Target, DNA repair protein RadC from Macrococcus bovicus: MKMKQNNLWKLLSKSGQEVTKHLSIHEILDLHFINSHKKLTPNDKKKLLTIAEDFIAYNRTDEIDRIKSPTDVSDLMMPELRGKSQEELHMLCLNTKNQVIHREMVFKGSLNASIVHPREIFRITLRYATVNIIIVHNHPSGDPTPSQEDIEATNRLINCRTLFGIEVLDHVVIGNGDYVSIREKGRWKCL

Starting binder, a 63-residue minibinder: MTREEALADAIAFSKEFADELRALPPEERDEVDDKMLAVADRAYEKLLQGRPTTYEETMEMMQ

Computed backbone of the complex, before any changes:
């Protein structure tokens, strides 16, 4: 696969340019490379570390799935979550174009309303340019039918919208090859 | 769940969230927590009037 040309190397000293001009942006921003390469001046390293921190904070949008339906959520998350021995609750952080810009497991273990911590949810969304979220969790049994506890936890997360204006677009339960969208099942709390 | 029940739930949630933040020991609370508390208190007042907080209002308060 041919790596895209970049202009990052042009910001560096002449010696820094010599060693970076043919490298991809990912190779230039590799922390081992930045910290160890002798031809990078201290100023080169400072610039690259600052840029690497920003780059890590944002995923490239051309590599991130856009969510149009619960099927897209399932396609993204089923390979990772099916067959797991414990329940895991994951949050997808979405931008205004419904592109997934961040994914994080926010809890591992049996889901109930008391473990949903809006403070931690909101702090994650602030770290990224998050406008909407989607919640995804799995049932180790393989049966994606939402429990009453799942519905109650969903309702508590939806309150983040009323509190902070960040929309929860859906809660998708992953089974063993199938899924249930709580929103499509008509169990969705509305204000 | 009826609309009245959903609104009552949101009101209770907003108060609970604000109370949890107020209860944090000062050494465990940072500037982000203080701003979230201000957002939560405003959201509670707006919900009593039947109005939700918008994303824009939240981001403005979090600056």
């Amino acid at each position: 696969m041919k790596m895209k040309q970049n202009n990052l190397w042009k910001l560096l000293s002449k010696s820094g340019q010599e060693v970076t001009k043919h490298l991809s942006i990912h190779e230039i921003l590799d922390l081992h490379f930045i910290n160890s390469h002798k031809k990078l001046t201290p100023n080169d390293k400072k610039k690259l570390l600052t840029i690497a921190e920003d780059f890590i904070a944002y995923n490239r949008t051309d590599e991130i799935d856009r969510i149009k339906s619960p099927t897209d959520v399932s396609d993204l998350m089923m390979p990772e979550l099916r067959g797991k021995s414990q329940e895991e609750l994951h949050m997808l952080c979405l931008n205004t174009k419904n592109q997934v810009i961040h994914r994080e497991m926010v809890f591992k273990g049996s889901l109930n309303a008391s473990i949903v911590h809006p403070r931690e949810i909101f702090r994650i969304t602030l770290r990224y340019a998050t406008v909407n979220i989607i919640i995804v969790h799995n049932h180790p049994s393989g049966d994606p039918t939402p429990s009453q506890e799942d519905i109650e936890a969903t309702n508590r997360l939806i309150n983040c919208r009323t509190l902070f204006g960040i929309e929860v677009l859906d809660h998708v339960v992953i089974g063993n090859g199938d899924y249930v969208s709580i929103r499509e099942k008509g169990r969705w709390k509305c204000l | 769940m009826t609309r009245e029940e959903a609104l009552a739930d949101a009101i209770a949630f907003s108060k609970e969230f604000a109370d949890e933040l107020r209860a944090l020991p000062p050494e465990e609370r940072d500037e982000v927590d203080d701003k979230m508390l201000a957002v939560a208190d405003r959201a509670y007042e707006k919900l009593l009037q039947g109005r939700p907080t918008t994303y824009e209002e939240t981001m403005e308060m979090m600056q």

The binder's three helices covered a RadC site containing hydrophobic residues (Phe122, Leu126, Leu163, Phe164) and basic ones (Arg119, Arg123, Arg156, Lys189). All structures and binding outcomes here were predicted computationally, not measured. Each step mutated the template, the best binder up to that point, and was compared with it.

## Step 1

The p.Ser14Asn mutation was predicted to tighten the binder's grip. In helix 1, serine had only grazed target Leu163, whereas the longer asparagine rested against it, probably filling the interface better. Binder Thr53 also gained contacts with target Thr162 and Phe164. This variant became the template.

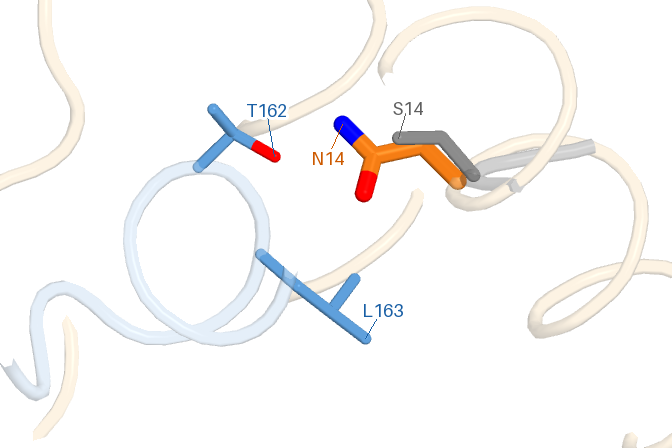
The p.Ser14Asn mutation beside target Thr162 and Leu163, with the old side chain gray, the new one orange and target residues blue. These views use one predicted model apiece and draw its polar contacts as dashes; the discussion ignores those that don't recur across predictions.

## Step 2

The binder with p.Leu47Phe was predicted to underperform the template. Both side chains at this helix 2 position lay against target Thr162, so the contacts did not explain the decline.

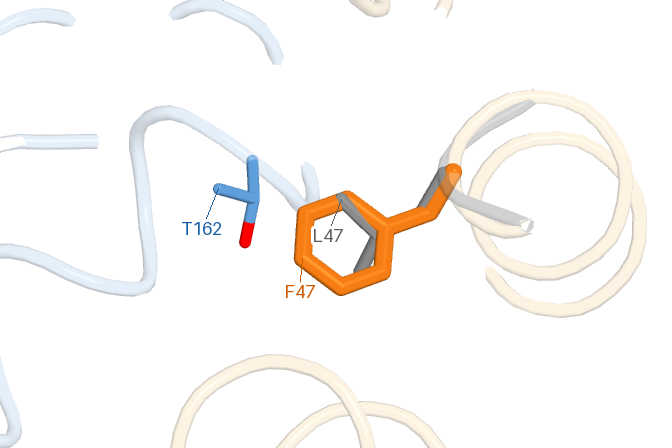
The p.Leu47Phe mutation beside target Thr162.

## Step 3

Once p.Glu20Gln was introduced, computed affinity was essentially unchanged. Neither residue at this helix 1 position made a lasting target contact, which probably made the charge dispensable. The template was retained.

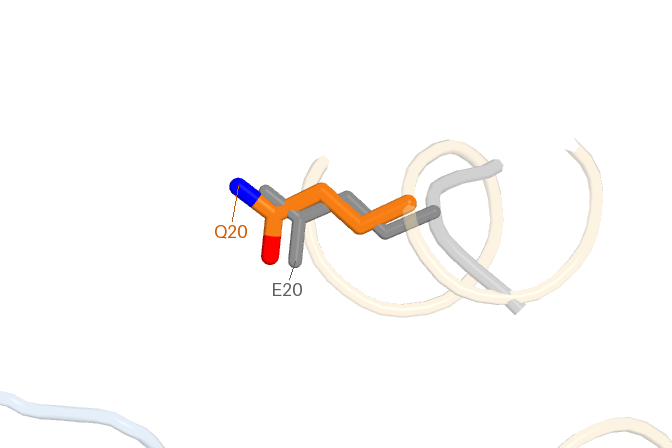
The p.Glu20Gln mutation, with no target residue close enough to draw.

## Step 4

Variant p.Ala10Gln had lower predicted affinity. Glutamine kept this helix 1 position's contacts with target Thr162 and Leu191, but binder Met1 left target Lys189. A longer, polar side chain may have fitted the space poorly.

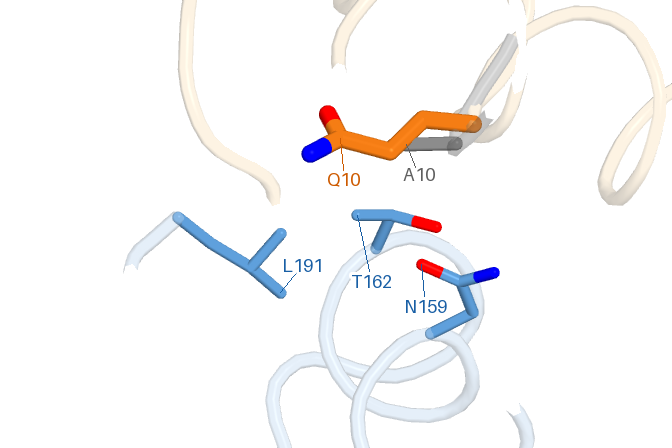
The p.Ala10Gln mutation beside target Asn159, Thr162 and Leu191.

## Step 5

With p.Phe13Trp + p.Asp30Glu + p.Met62Trp, the modelled grip loosened greatly. Trp13 in helix 1 and Glu30 in the following loop preserved their predecessors' contacts, but Trp62 in helix 3 lost target Phe122, keeping only Leu126. Binder Asp9 and Glu16 lost their salt bridges to target Lys189 and Arg156. Added bulk may have disturbed the fit, although no mutation was isolated.

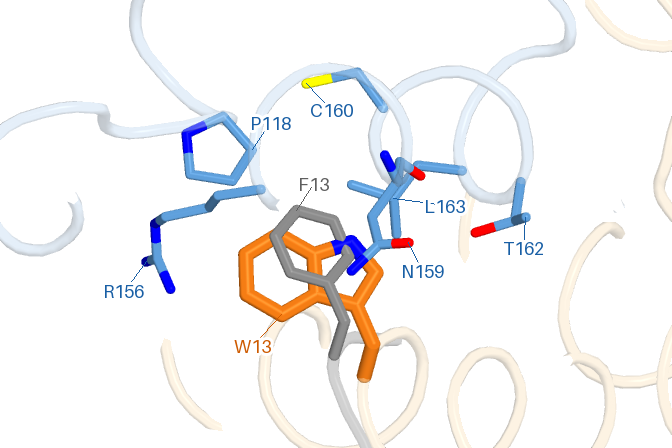
The p.Phe13Trp mutation beside target Pro118, Arg156, Asn159 and Leu163.

## Step 6

The binder with p.Leu7Trp + p.Ala38Pro + p.Pro52Leu was predicted to outbind the template. Position 7 in helix 1 still only brushed target Leu191, and position 38 in helix 2 stayed out of contact. In the second loop, Leu52 reached target Arg161, which proline had not, and binder Thr53 shifted its hydrogen bonding from target Thr162 to Arg161. The loop's new fit may have helped, but credit could not be divided. All three mutations entered the template.

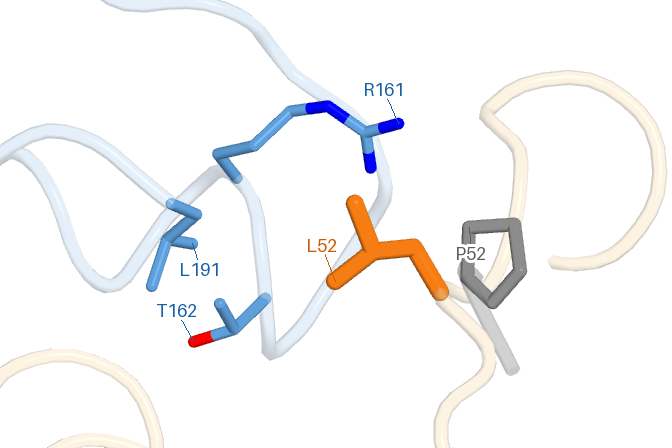
The p.Pro52Leu mutation beside target Arg161, Thr162 and Leu191.

## Step 7

After p.Met62Ser, computed affinity was lower. Methionine in helix 3 had rested on target Phe122; serine only skimmed Phe122 and Leu126, and binder Met59 also lost Phe122. A short, polar side chain probably covered this hydrophobic surface inadequately.

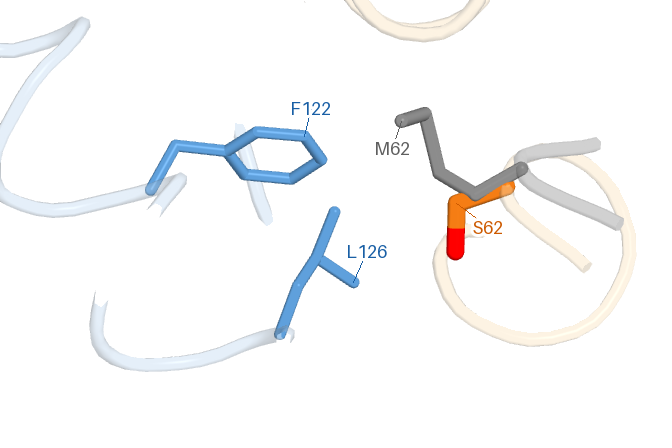
The p.Met62Ser mutation beside target Phe122 and Leu126.

## Step 8

Variant p.Leu52Gln had predicted affinity similar to the template's. Glutamine kept the loop's packing against target Arg161 and added a hydrogen bond to it, while binder Val39 and Tyr55 lost interactions elsewhere. Arginine's aliphatic stem and polar tip apparently accommodated either residue. Leu52 was retained.

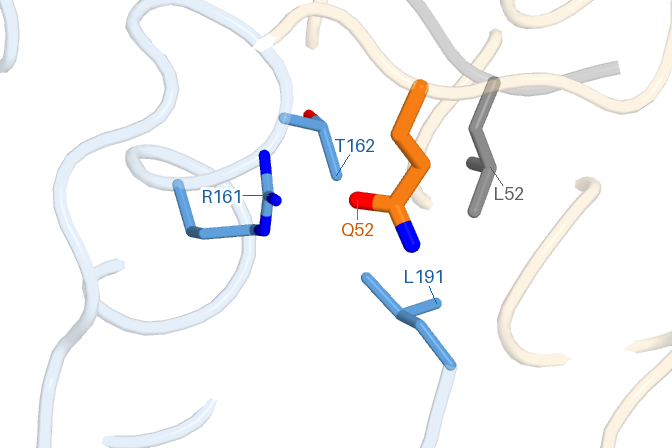
The p.Leu52Gln mutation beside target Arg161, Thr162 and Leu191.

## Step 9

The p.Asp33Pro mutation loosened the predicted grip. Aspartate in helix 2 had formed salt bridges with target Arg119 and Arg123, whereas proline made no stable contact. Losing this charge pairing was the likely cause, although proline may also have distorted the helix.

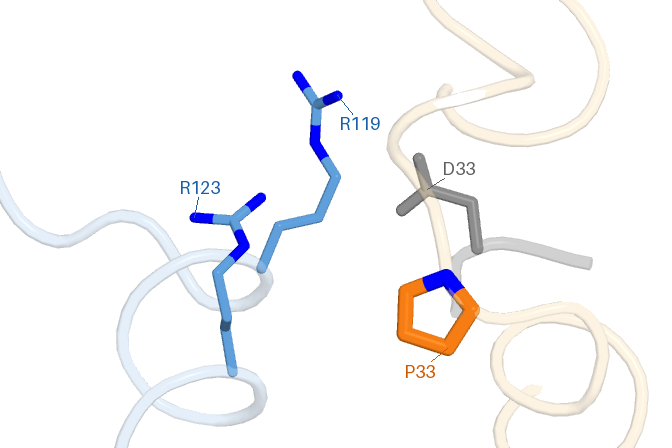
The p.Asp33Pro mutation beside target Arg119 and Arg123.

## Step 10

The binder with p.Trp7Tyr + p.Val32Tyr + p.Met62Phe fell short of the template in predicted binding. Tyr7 settled against target Leu191, Tyr32 in helix 2 exchanged target Arg123 for Leu126, and Phe62 touched both target Phe122 and Leu126. However, binder Met59 lost Phe122, and binder Tyr55 lost its hydrogen bond to target Thr130. The new rings may together have unsettled helix 3.

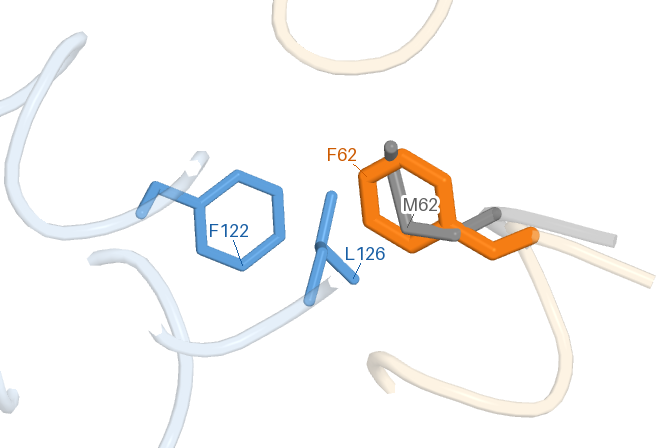
The p.Met62Phe mutation beside target Phe122 and Leu126.

## Step 11

With p.Pro38Asp in the sequence, expected affinity dropped. Neither residue at this helix 2 position engaged the target consistently, and no contact was lost elsewhere, so the interface offered no explanation.

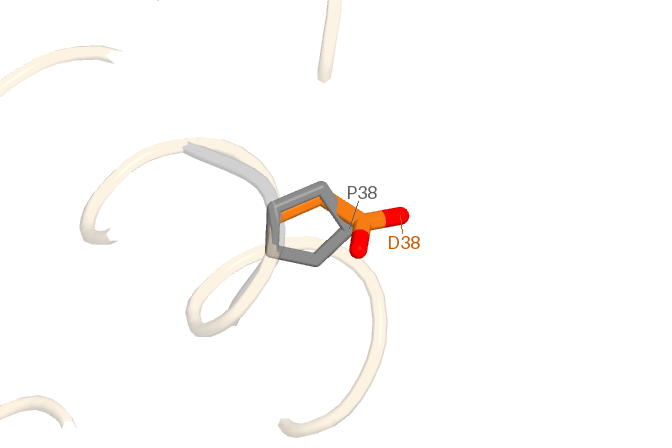
The p.Pro38Asp mutation, with the old binder overlaid on the new pose and no target residue close enough to draw.

## Step 12

Variant p.Arg3Val + p.Asp30Asn + p.Tyr55Phe had much lower predicted affinity. Position 3 in helix 1 lost target Leu191, and neutral Asn30 could not maintain the salt bridge to target Arg123. Phe55 in helix 3 still lay against target Thr130, Val131 and Ile166, but lacked the hydroxyl for hydrogen bonding to the Thr130 backbone. Any of these losses could have contributed.

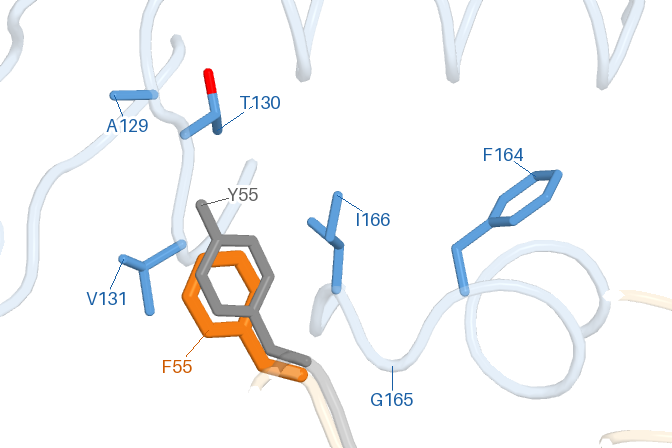
The p.Tyr55Phe mutation beside target Thr130, Val131 and Ile166.

## Step 13

With p.Val32Tyr + p.Met36Leu + p.Thr58Leu, the computed grip weakened. In helix 2, Tyr32 made only glancing contact with target Arg123, and Leu36 kept target Phe122 and Phe164 but lost Arg119. Leu58 in helix 3 gained target Ile166 but forfeited threonine's hydrogen bond to the Phe164 backbone. Binder Phe17 and Val39 also left Phe164, suggesting poorer packing around that ring.

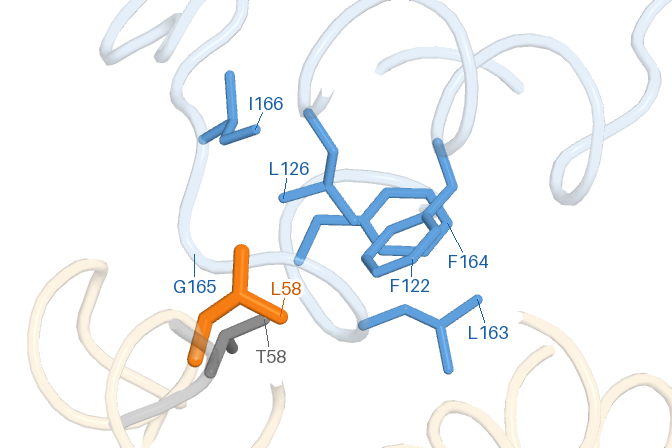
The p.Thr58Leu mutation beside target Phe122, Phe164 and Ile166.

## Step 14

The binder with p.Asp30Met + p.Thr53Ile + p.Met62Tyr was predicted to underperform the template by a wide margin. Ile53 preserved the loop's contact with target Phe164 and its backbone hydrogen bond to Arg161. Target Arg123, however, lost its salt bridges to binder positions 30 and 33, and Tyr62 touched target Leu126 instead of Phe122. Both charge pairing and packing probably suffered.

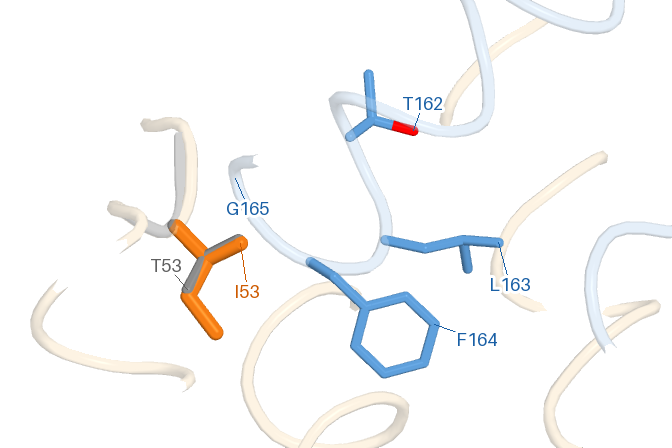
The p.Thr53Ile mutation beside target Thr162, Leu163 and Phe164, with the old binder overlaid on the new pose.

## Step 15

Once p.Ala43His was introduced, predicted affinity was far lower. Alanine in helix 2 had nestled against target Leu163; histidine instead hydrogen-bonded to its backbone, and binder Met36 and Val39 lost target Phe164. The larger ring probably pushed the helix off this hydrophobic patch.

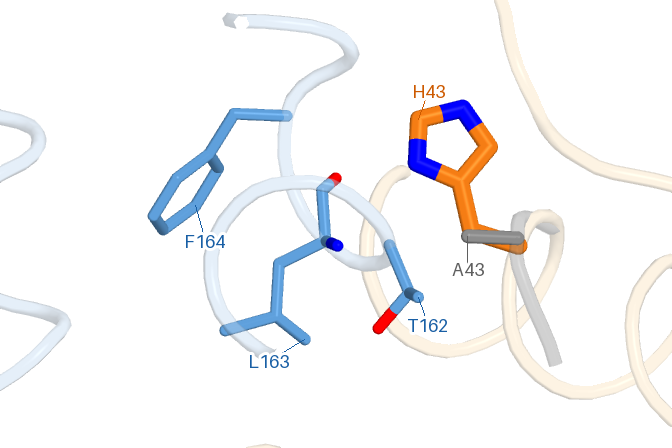
The p.Ala43His mutation beside target Thr162, Leu163 and Phe164.

## Step 16

Variant p.Ala6Leu had lower modelled affinity. Leucine extended this helix 1 position's reach from target Lys189 to Cys190 and Leu191. However, binder Met1 lost its contact with Lys189 and binder Asp9 its salt bridge, suggesting that leucine crowded the lysine.

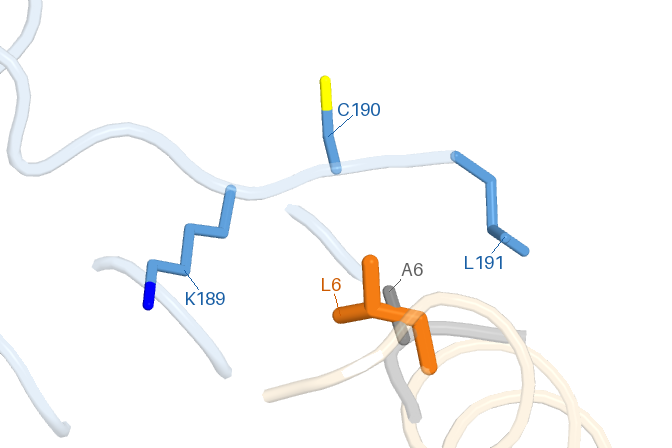
The p.Ala6Leu mutation beside target Lys189, Cys190 and Leu191.

## Step 17

With p.Asp9Leu + p.Ala10His + p.Phe13Ile, the predicted grip loosened sharply. In the template's helix 1, Asp9 had paired with target Lys189, Ala10 had touched target Thr162, and Phe13 had spanned target Pro118, Arg156, Asn159 and Leu163. The variant could not be placed reliably on RadC, so its contacts and each mutation's contribution remained unknown.

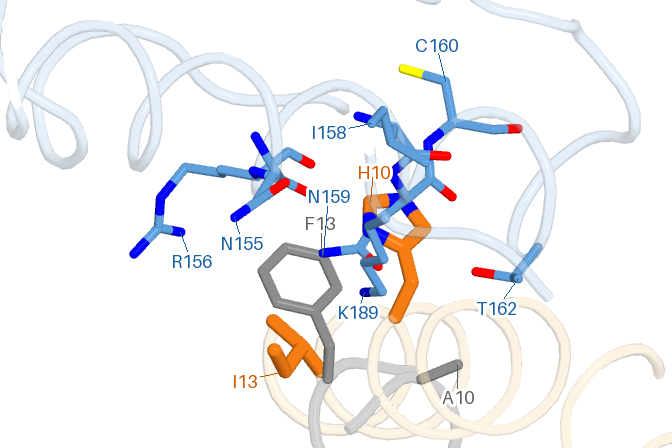
The p.Ala10His + p.Phe13Ile mutations near target Arg156, Asn159 and Thr162, with the variant overlaid on the earlier design's pose.

## Final design and site preferences

The best design was the step 6 template, carrying p.Leu7Trp + p.Ser14Asn + p.Ala38Pro + p.Pro52Leu: MTREEAWADAIAFNKEFADELRALPPEERDEVDDKMLPVADRAYEKLLQGRLTTYEETMEMMQ

It was predicted to bind far better than the starting binder, with a confidently modelled interface in which Asn14 hydrogen-bonded to target Thr162.

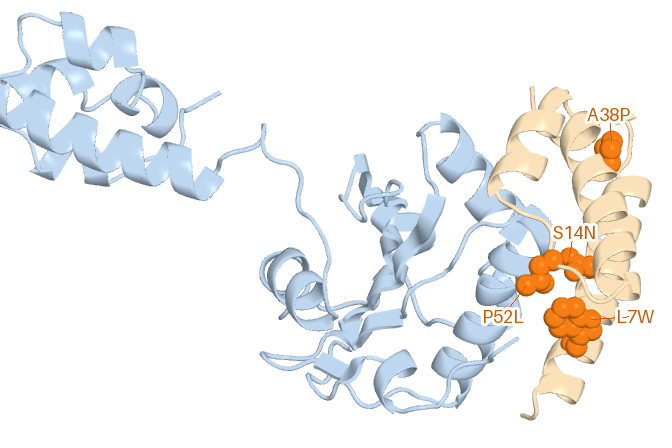
The final complex, with the target pale blue, the binder pale orange and side chains differing from the start as orange spheres.

The predictions favored hydrophobic coverage of target Phe122, Leu126, Leu163 and Phe164, supplied by binder Phe13, Phe17, Met36, Val39, Met59 and Met62. They also favored acidic partners for the basic residues: binder Asp33 for target Arg119 and Arg123 and, less directly tested, binder Asp30 for Arg123 and Asp9 for Lys189. Asparagine suited binder position 14, and leucine or glutamine suited position 52. Binder Tyr55 and Thr58 hydrogen-bonded to the target backbone, although neither was tested alone.

The models disfavored enlarging binder Ala6, Ala10 or Ala43, and replacing Leu47 with phenylalanine, Pro38 with aspartate or Met62 with serine. Aromatic residues at position 62 appeared only in combinations predicted to bind worse. Overall, the predictions favored preserving close packing and charge pairs over adding contacts that displaced them.